The target is a gamma carbonic anhydrase family protein, whose sequence may be one domain of the whole: MIREFKGKKPVVSDRAFIDDSAVIMGNVIVEENASIWPHAVVRADDAKIIIKEGAAILDKAFIEAPKEVIIGKGSIISHGAIIHGSVIEENVLVGIGAIVLEVNVGKNSIVAAGAVVTRDVEEGSMVAGVPAKKIRDASKEEIEKTKAMAKELLEKAKYLRKEY
The starting binder is a nanobody, a single antibody domain: EVQLQASGGGLVQPGGSLRLSCAASGIDVGTNVMSWYRQAPGKQREVVATIIIFGITKYQDSVEGRFTISRDMAKNTVYLQMNSLKPEDTAVYFCNAIDLRNNKPEYWGQGTQVTVSS

Co-folded model of the target and the binder:
Amino acid sequence: MIREFKGKKPVVSDRAFIDDSAVIMGNVIVEENASIWPHAVVRADDAKIIIKEGAAILDKAFIEAPKEVIIGKGSIISHGAIIHGSVIEENVLVGIGAIVLEVNVGKNSIVAAGAVVTRDVEEGSMVAGVPAKKIRDASKEEIEKTKAMAKELLEKAKYLRKEY
Amino acid sequence: EVQLQASGGGLVQPGGSLRLSCAASGIDVGTNVMSWYRQAPGKQREVVATIIIFGITKYQDSVEGRFTISRDMAKNTVYLQMNSLKPEDTAVYFCNAIDLRNNKPEYWGQGTQVTVSS
Repeated sequence: MIREFKGKKPVVSDRAFIDDSAVIMGNVIVEENASIWPHAVVRADDAKIIIKEGAAILDKAFIEAPKEVIIGKGSIISHGAIIHGSVIEENVLVGIGAIVLEVNVGKNSIVAAGAVVTRDVEEGSMVAGVPAKKIRDASKEEIEKTKAMAKELLEKAKYLRKEY
Repeated sequence: EVQLQASGGGLVQPGGSLRLSCAASGIDVGTNVMSWYRQAPGKQREVVATIIIFGITKYQDSVEGRFTISRDMAKNTVYLQMNSLKPEDTAVYFCNAIDLRNNKPEYWGQGTQVTVSS
């Protein structure tokens, strides 16, 4: 469901993949090959939200923009995660149920499941906990795994919006 | 000026309950990150419970099911209800705030001692 909010309507690439149960409202830009999965909510109340090429917003994720939100190229916002007024750089994995509060998460980083991120995350970092802290660098294998996951999600996303 | 005033500590028997209070001024407990931390003798300070936007709560595994963080926005106060207390819960408890709107400064209250012993 794609709706106007506060006089702004989403601009969605015709090559984006959006499940019918997802809610996209307001000043939202969805670029090509981005995917928005069942029951995700992307609501641009006050500022713009940009979902960049190949980014995936998985089931029941919630994105709200008290300030500008960018979900960087190929980044994955996992099931039930919350992005609140944050910039997620490219090739970032935000784990299941993580909560990211008004920060910048540097490219190639991993936010562990259930983490509450209240400070900027340096690129190439693995962060965990409440509040989240860097626990190590992301390994080369982990960085490549995020890219492989994004590619797999894109292939599956091509079958969203098929007739059911 | 942000101030956090923690109270409600004391001596309690194992299995007992205490309710800690953190009265805040200069920061809104409803829209910022509010936490309780504790520090046992000889140990590092650790987070116990956190409450954030939408009333979302997070707990350290060892206290989940026994401790409840809550807030009263009219009184601008955060609480920690501690039930089924164990000797290992003995620590100084601290209220903590992260102000999401002002470059994310972190504020600490004074500690309140909780002692669980027979």

Both chains are numbered sequentially from the first residue shown. Every structure and every effect on binding described here is a computed estimate from models, and none has been tested by experiment. The nanobody is modeled against a site built from strands and loops of the target. Ile99, Leu101, Val116 and Val130 give the site a greasy surface; Phe62, Glu64 and His84 lie on neighboring strands; and a more polar stretch includes Glu102, Thr118, Arg119 and Asp120, with Lys67 close by. In the starting model, CDR2 covers much of the greasy surface, through Thr50, Ile52, Ile53, Phe54, Ile56 and Lys58. CDR3 lies over the polar stretch, through Ile98, Leu100 and Lys104. Each round below makes one or two replacements in the working design, the best found so far, and compares the result with it.

The first round makes two replacements in CDR2, F54L and K58Q, and the pair is strongly disfavored by the calculation. In the starting design, Phe54 lies against the target's Phe62, and Lys58 runs its side chain along Val116 and Val130. The altered nanobody has no dependable placement on the target, so its new contacts cannot be read. Leucine lacks the aromatic ring of phenylalanine, which may weaken the match to Phe62, but the round cannot divide the loss between the two positions. The working design remains the starting one.

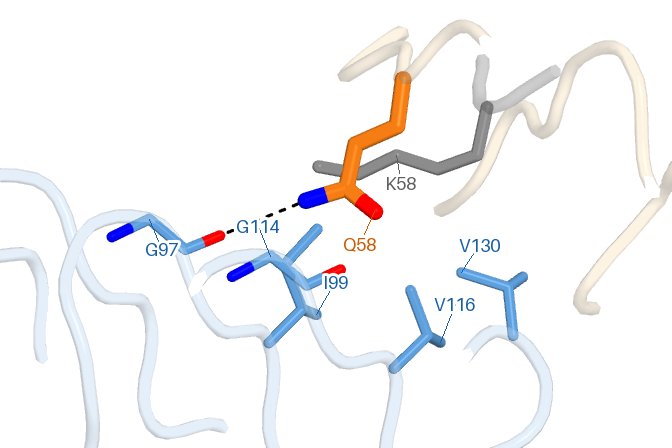
Close-up of K58Q, with the old side chain in gray, the new one in orange and target residues Gly97, Ile99, Gly114, Val116 and Val130 in blue. In every panel, a dashed line is a polar contact in that particular model; some don't hold up in repeat predictions, and the text doesn't count them.

K104G, in CDR3, is strongly favored by the calculation. Lys104 touches the target's Glu102 and Thr118 and its side chain hydrogen-bonds to the backbone of Glu102, but it also sits near Lys67, a like charge. Glycine gives up the side-chain contacts and keeps the hydrogen bond from its own backbone to Arg119. Beside it, the nanobody's Asn103 now rests on Asp120 and hydrogen-bonds to that residue's backbone. Removing a positive charge from the neighborhood of Lys67 is a likely part of the gain. Gly104 enters the working design.

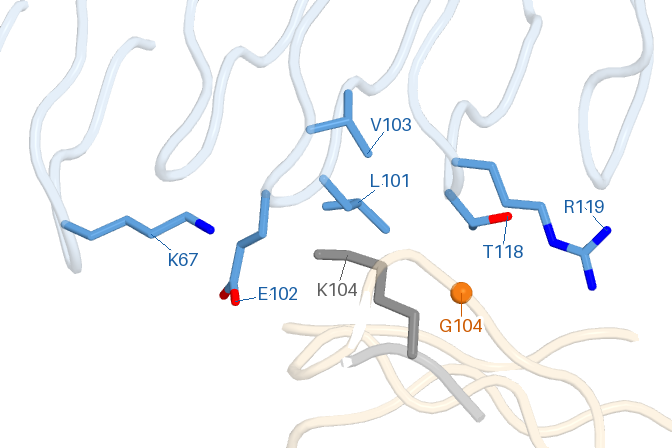
Close-up of K104G with target residues Lys67, Leu101, Glu102, Val103, Thr118 and Arg119.

I98L, also in CDR3, is strongly disfavored by the calculation. Ile98 sits against the target's Thr118 and Pro131. Leucine keeps the contact with Thr118 but exchanges Pro131 for Arg119, and Thr50 of the nanobody loses its hold on Val130. The two side chains are equally greasy and differ only in where they branch, so shape probably matters here more than greasiness. Isoleucine stays at 98.

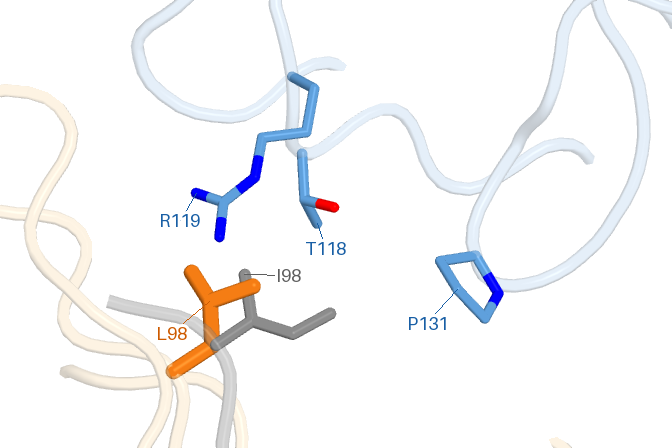
Close-up of I98L with target residues Thr118, Arg119 and Pro131.

At the neighboring CDR3 position that gained contacts when Gly104 came in, the replacement is N103Y, and it is strongly disfavored by the calculation. Asn103 lies on the target's Asp120 and its side chain hydrogen-bonds to the backbone there. With tyrosine the model finds no trustworthy placement, so nothing can be said about new contacts. The simplest inference is that the ring is too bulky for the space asparagine occupies. The working design does not change.

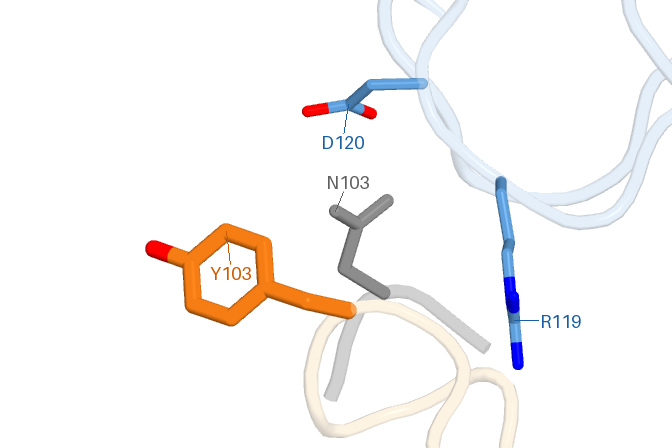
Close-up of N103Y, laid onto the earlier design's pose, with target residues Arg119 and Asp120.

I53T in CDR2 and N103G in CDR3 are made together, and the calculation strongly disfavors the pair. Ile53 presses against His84 and Leu101 of the target, while Asn103 holds Asp120 as before. The variant's placement is again unreliable. Threonine is more polar than isoleucine and glycine has no side chain to reach Asp120, so either change could cost binding in the model; the round does not show which one matters more. Neither is kept.

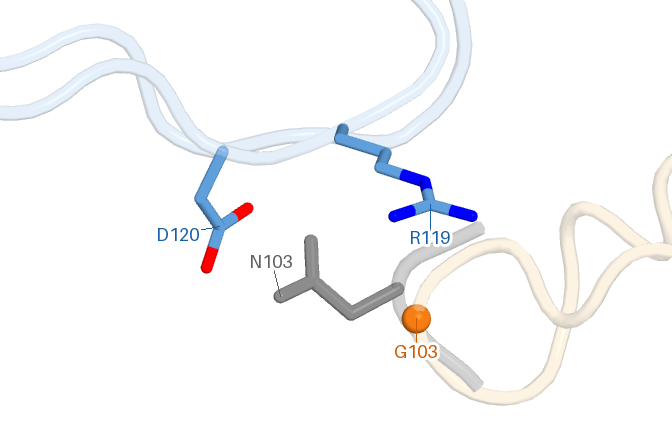
Close-up of N103G with target residues Arg119 and Asp120.

N103F, tried alone, is strongly disfavored by the calculation. The contacts at stake are the same: asparagine against the target's Asp120, with a side-chain hydrogen bond to its backbone. Phenylalanine cannot make that bond and is much larger, and the modeled complex again lacks a dependable arrangement. Bulk and lost polarity both fit the result. Asn103 stays in place.

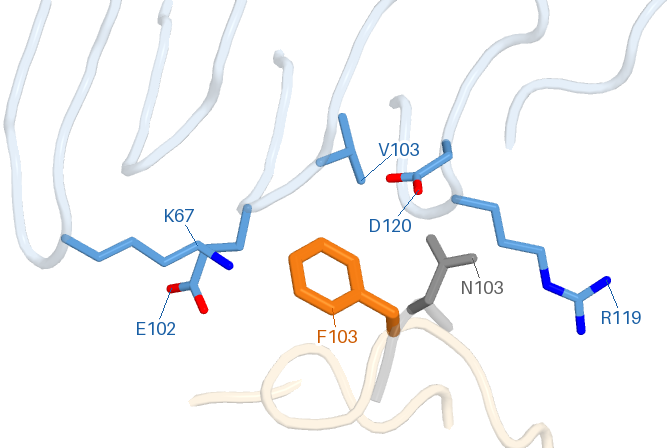
Close-up of N103F, laid onto the earlier design's pose, with target residues Lys67, Glu102, Val103, Arg119 and Asp120.

Back in CDR2, F54H is favored by the calculation. Phe54 rests on Phe62 and His84 of the target. Histidine lets go of both surfaces in this model and instead forms a hydrogen bond with Glu64. A polar ring can bond with an acidic neighbor where phenylalanine cannot, which probably accounts for the gain. His54 joins Gly104 in the working design.

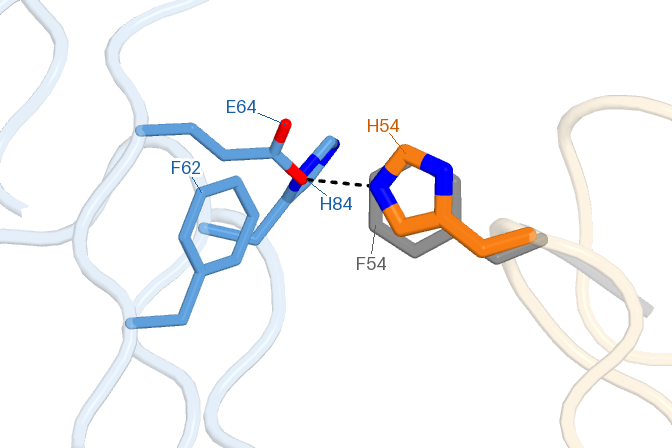
Close-up of F54H with target residues Phe62, Glu64 and His84.

The pair G104S and P105I, side by side in CDR3, is disfavored by the calculation. Gly104 reaches the target's Arg119 through its backbone, and Pro105 only grazes that residue. Serine keeps the backbone bond, rests on Arg119 and adds a side-chain hydrogen bond to the backbone of Thr118; Ile105 has no lasting contact. Elsewhere, the nanobody's Arg101 gains a salt bridge with Glu102, but Ile98 loses Pro131, Leu100 loses Thr118, and Asn103 loses its bond to Asp120. The added bulk may disturb the loop enough to offset the new bonds, though the two replacements cannot be separated. The working design keeps Gly104 and Pro105.

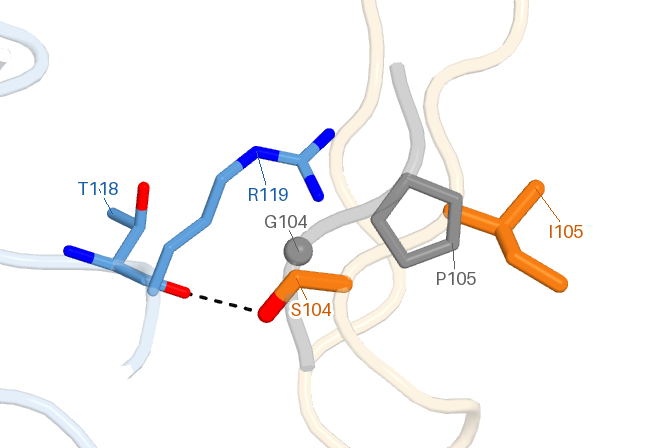
Close-up of G104S and P105I with target residues Thr118 and Arg119.

N103A is strongly disfavored by the calculation. Alanine is small enough to fit but has no polar group, so the side-chain hydrogen bond to the backbone of the target's Asp120 disappears, leaving only a light touch on Arg119. Two nanobody neighbors also let go: Ile98 of Pro131 and Leu100 of Thr118. The likely lesson is that the polar end of asparagine does real work in the model. Asn103 is retained.

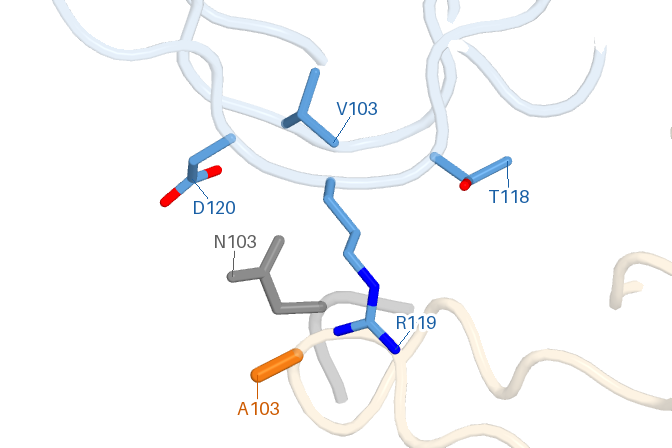
Close-up of N103A with target residues Val103, Thr118, Arg119 and Asp120.

K58R in CDR2 and G104K in CDR3 come together, and the calculation strongly disfavors them. Before the change, Lys58 makes only light contact with the target's Gly97, Ile99, Gly114 and Val116. Arg58 rests on Val130 and its side chain hydrogen-bonds to the backbone of Gly97. Lys104 recovers its contacts with Glu102 and Arg119, yet it again lies near Lys67, while Asn103 loses Asp120, Ile98 loses Pro131 and Leu100 loses Thr118. The returning like charge is a plausible cause, but the share owed to Arg58 is unknown. Both replacements are dropped.

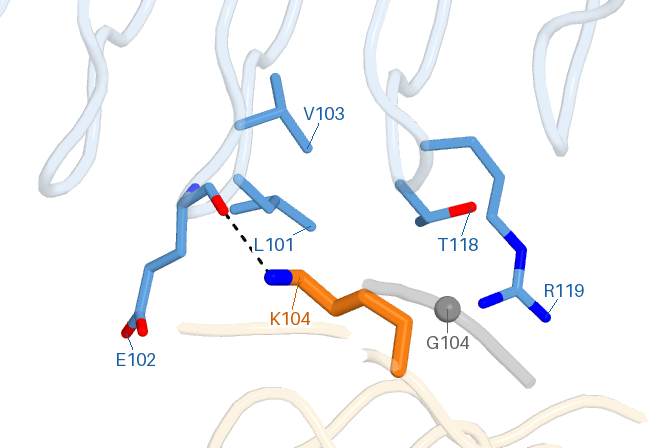
Close-up of G104K with target residues Leu101, Glu102, Val103, Thr118 and Arg119.

N103R is strongly disfavored by the calculation. Arginine gives up asparagine's hydrogen bond to the backbone of the target's Asp120 and forms a salt bridge with the same residue. It also brings a positive charge close to Lys67, and the nanobody's Leu100 loses Thr118. The salt bridge looks attractive taken alone; repulsion from Lys67 and the greater length of arginine may outweigh it. The working design stands.

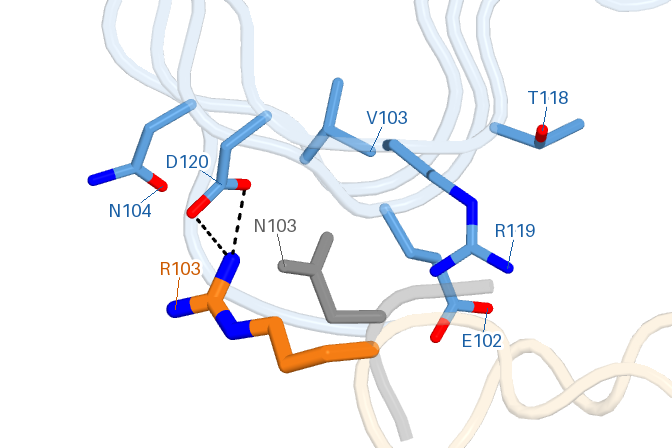
Close-up of N103R with target residues Glu102, Val103, Asn104, Thr118, Arg119 and Asp120.

I52V in CDR2 and L100I in CDR3 are introduced as a pair, and the pair is favored by the calculation. Ile52 lies on the target's Ile99, whereas the smaller Val52 makes only slight contact with Ile99 and Val116. Leu100 touches Leu101 and Thr118; Ile100 keeps Leu101 and trades Thr118 for Glu102. Around them, His54 now also rests on Phe62, Asn103 on Arg119, and Gly104 adds a backbone-to-backbone hydrogen bond with Thr118. Both replacements keep a greasy side chain and alter only its size or shape, which may let the loops settle better. Their separate contributions are unknown, and both enter the working design.

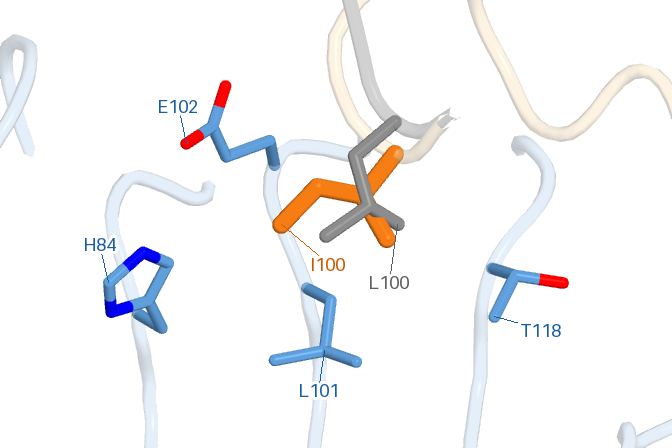
Close-up of L100I with target residues His84, Leu101, Glu102 and Thr118.

I98G and G104R, both in CDR3, are strongly disfavored by the calculation as a pair. Ile98 lies against Thr118 and Pro131 of the target, and Gly104 holds Thr118 and Arg119 through its backbone. No reliable placement results, so the fate of these contacts is unclear. Glycine removes the greasy side chain at 98, and arginine puts bulk and positive charge at 104; either could be harmful, and the round does not separate them. The previous residues remain.

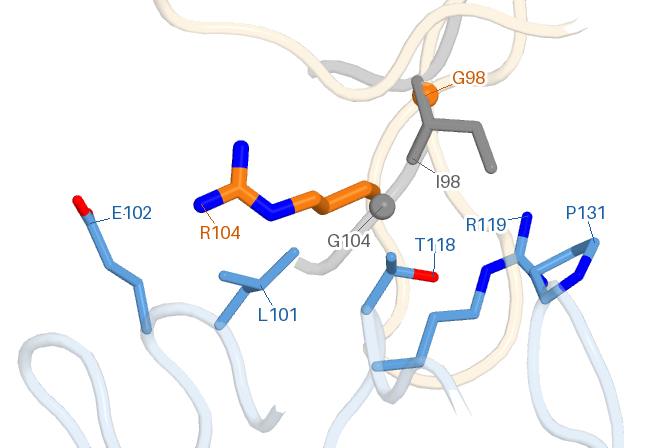
Close-up of G104R and I98G, laid onto the earlier design's pose, with target residues Leu101, Glu102, Thr118, Arg119 and Pro131.

V33F in CDR1 and N103Q in CDR3, made together, are disfavored by the calculation. Val33 only grazes the target's Leu101 and Thr118, while Phe33 spreads over Val116, Thr118, Val130 and Pro131. Gln103 keeps the side-chain bond to the backbone of Asp120, adds another hydrogen bond to that residue, and touches Val103 and Arg119. On the other side, Ile100 loses Glu102 and Gly104 loses its bond with Thr118. The contacts, mostly gained, do not explain the result well, and neither replacement can be singled out. The working design is unaltered.

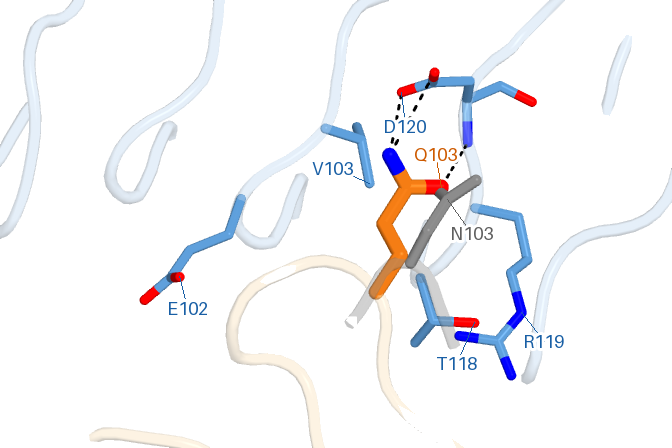
Close-up of N103Q with target residues Glu102, Val103, Thr118, Arg119 and Asp120.

E106G, toward the end of CDR3, is disfavored by the calculation. Glu106 lies at the edge of contact with the target's Arg119 and Lys133, and glycine leaves that spot empty. Asn103 gains a hydrogen bond to Asp120, but Gly104 loses its backbone bonds to both Thr118 and Arg119. Losing a negative charge near two positive residues is a reasonable explanation, even though the direct contact is faint. Glu106 is kept.

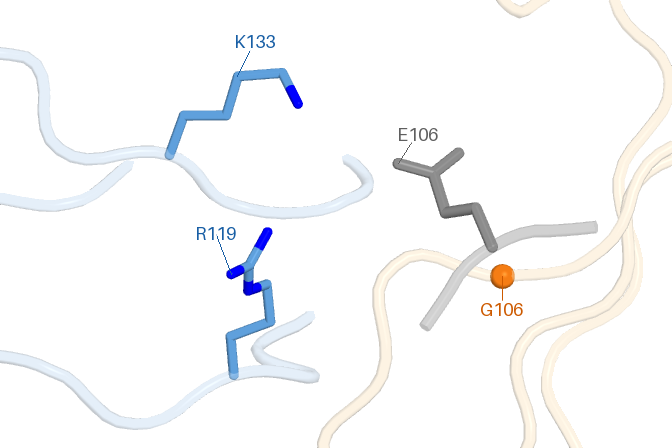
Close-up of E106G with target residues Arg119 and Lys133.

T50R, in CDR2, is strongly disfavored by the calculation. Thr50 is a small side chain resting on the target's Val130. With arginine there, the model no longer offers a dependable placement. A long, charged side chain probably suits this tight contact with a greasy residue poorly. Thr50 remains.

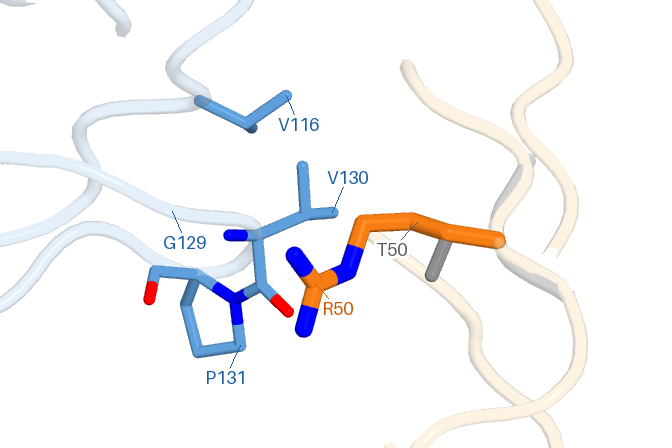
Close-up of T50R, laid onto the earlier design's pose, with target residues Val116, Gly129, Val130 and Pro131.

R101L, in CDR3, is disfavored by the calculation. Arg101 has only a loose contact with the target's Glu102, and Leu101 of the nanobody has much the same. Since the contact hardly changes, the clearest difference is charge: arginine can attract Glu102 at a distance and leucine cannot. That reading is tentative. Arg101 stays.

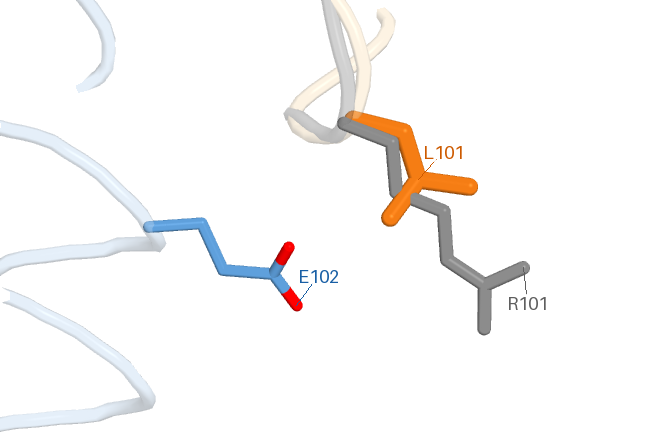
Close-up of R101L with target residue Glu102.

R101Y, at the same position, is likewise disfavored by the calculation. Tyrosine rests more firmly on the target's Glu102 than arginine does, and the nanobody's Ile100 gains Thr118. These added contacts do not explain the loss, although the missing positive charge opposite Glu102 would fit it. The working design again keeps Arg101.

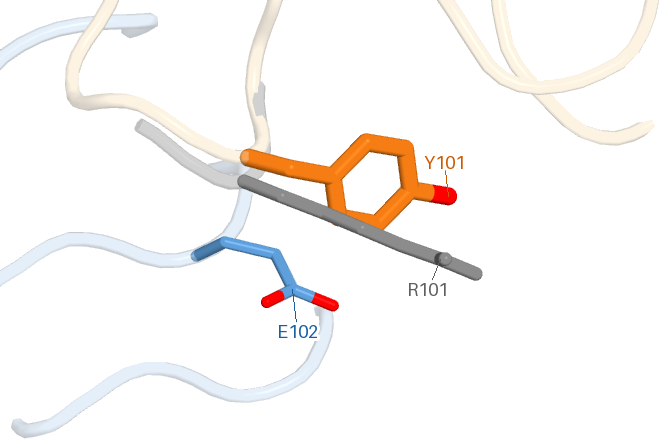
Close-up of R101Y with target residue Glu102.

The best design overall is therefore the one carrying I52V, F54H, L100I and K104G, and it is strongly favored by the calculation over the starting nanobody: EVQLQASGGGLVQPGGSLRLSCAASGIDVGTNVMSWYRQAPGKQREVVATIVIHGITKYQDSVEGRFTISRDMAKNTVYLQMNSLKPEDTAVYFCNAIDIRNNGPEYWGQGTQVTVSS

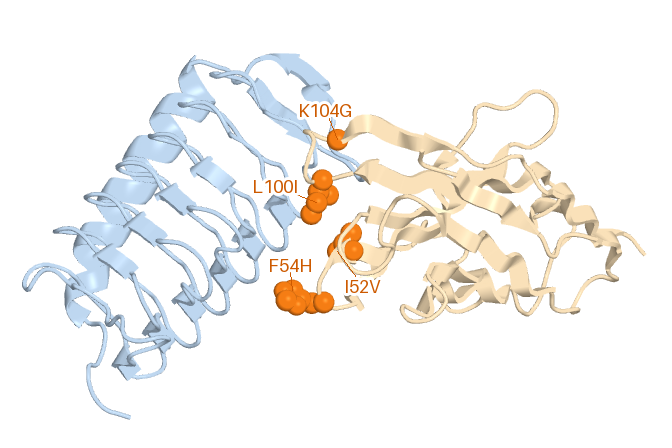
The whole final complex, with the target in pale blue, the nanobody in pale orange and the side chains that differ from the start as orange spheres.

In summary, the predictions favor a nanobody that covers the target's greasy surface with compact side chains and meets its polar stretch with small, well-matched ones. In CDR2, they favor a small residue at 50, where Thr50 meets Val130 and arginine fails. Ile53 and Ile56 supply greasy contact with His84, Leu101 and Ile99; threonine at 53 is tested only alongside a change at 103, and 56 is never varied. Histidine at 54 suits Glu64 and Phe62 better than phenylalanine does. Lys58 is best left alone for now, since both of its replacements fail only in company with others. Valine at 52 is favored only as a partner of isoleucine at 100.

In CDR3, position 98 wants the branched, greasy shape of isoleucine against Thr118 and Pro131; even leucine is a poor substitute. Position 103 is the most demanding: asparagine is compact and polar enough to hold the backbone of Asp120, and aromatic, charged or nonpolar replacements made alone are all strongly disfavored. Glycine at 104 relies on its backbone to hold Thr118 and Arg119. Lysine is clearly worse there, and serine and arginine also fare poorly, though each was paired with another change. Positive charge at 101 and negative charge at 106 appear to help, facing Glu102 and the Arg119–Lys133 pair respectively. The main things to avoid are extra positive charge near Lys67, bulk at 103 or 104, and the assumption that more contacts mean stronger predicted binding, because several disfavored variants gain contacts.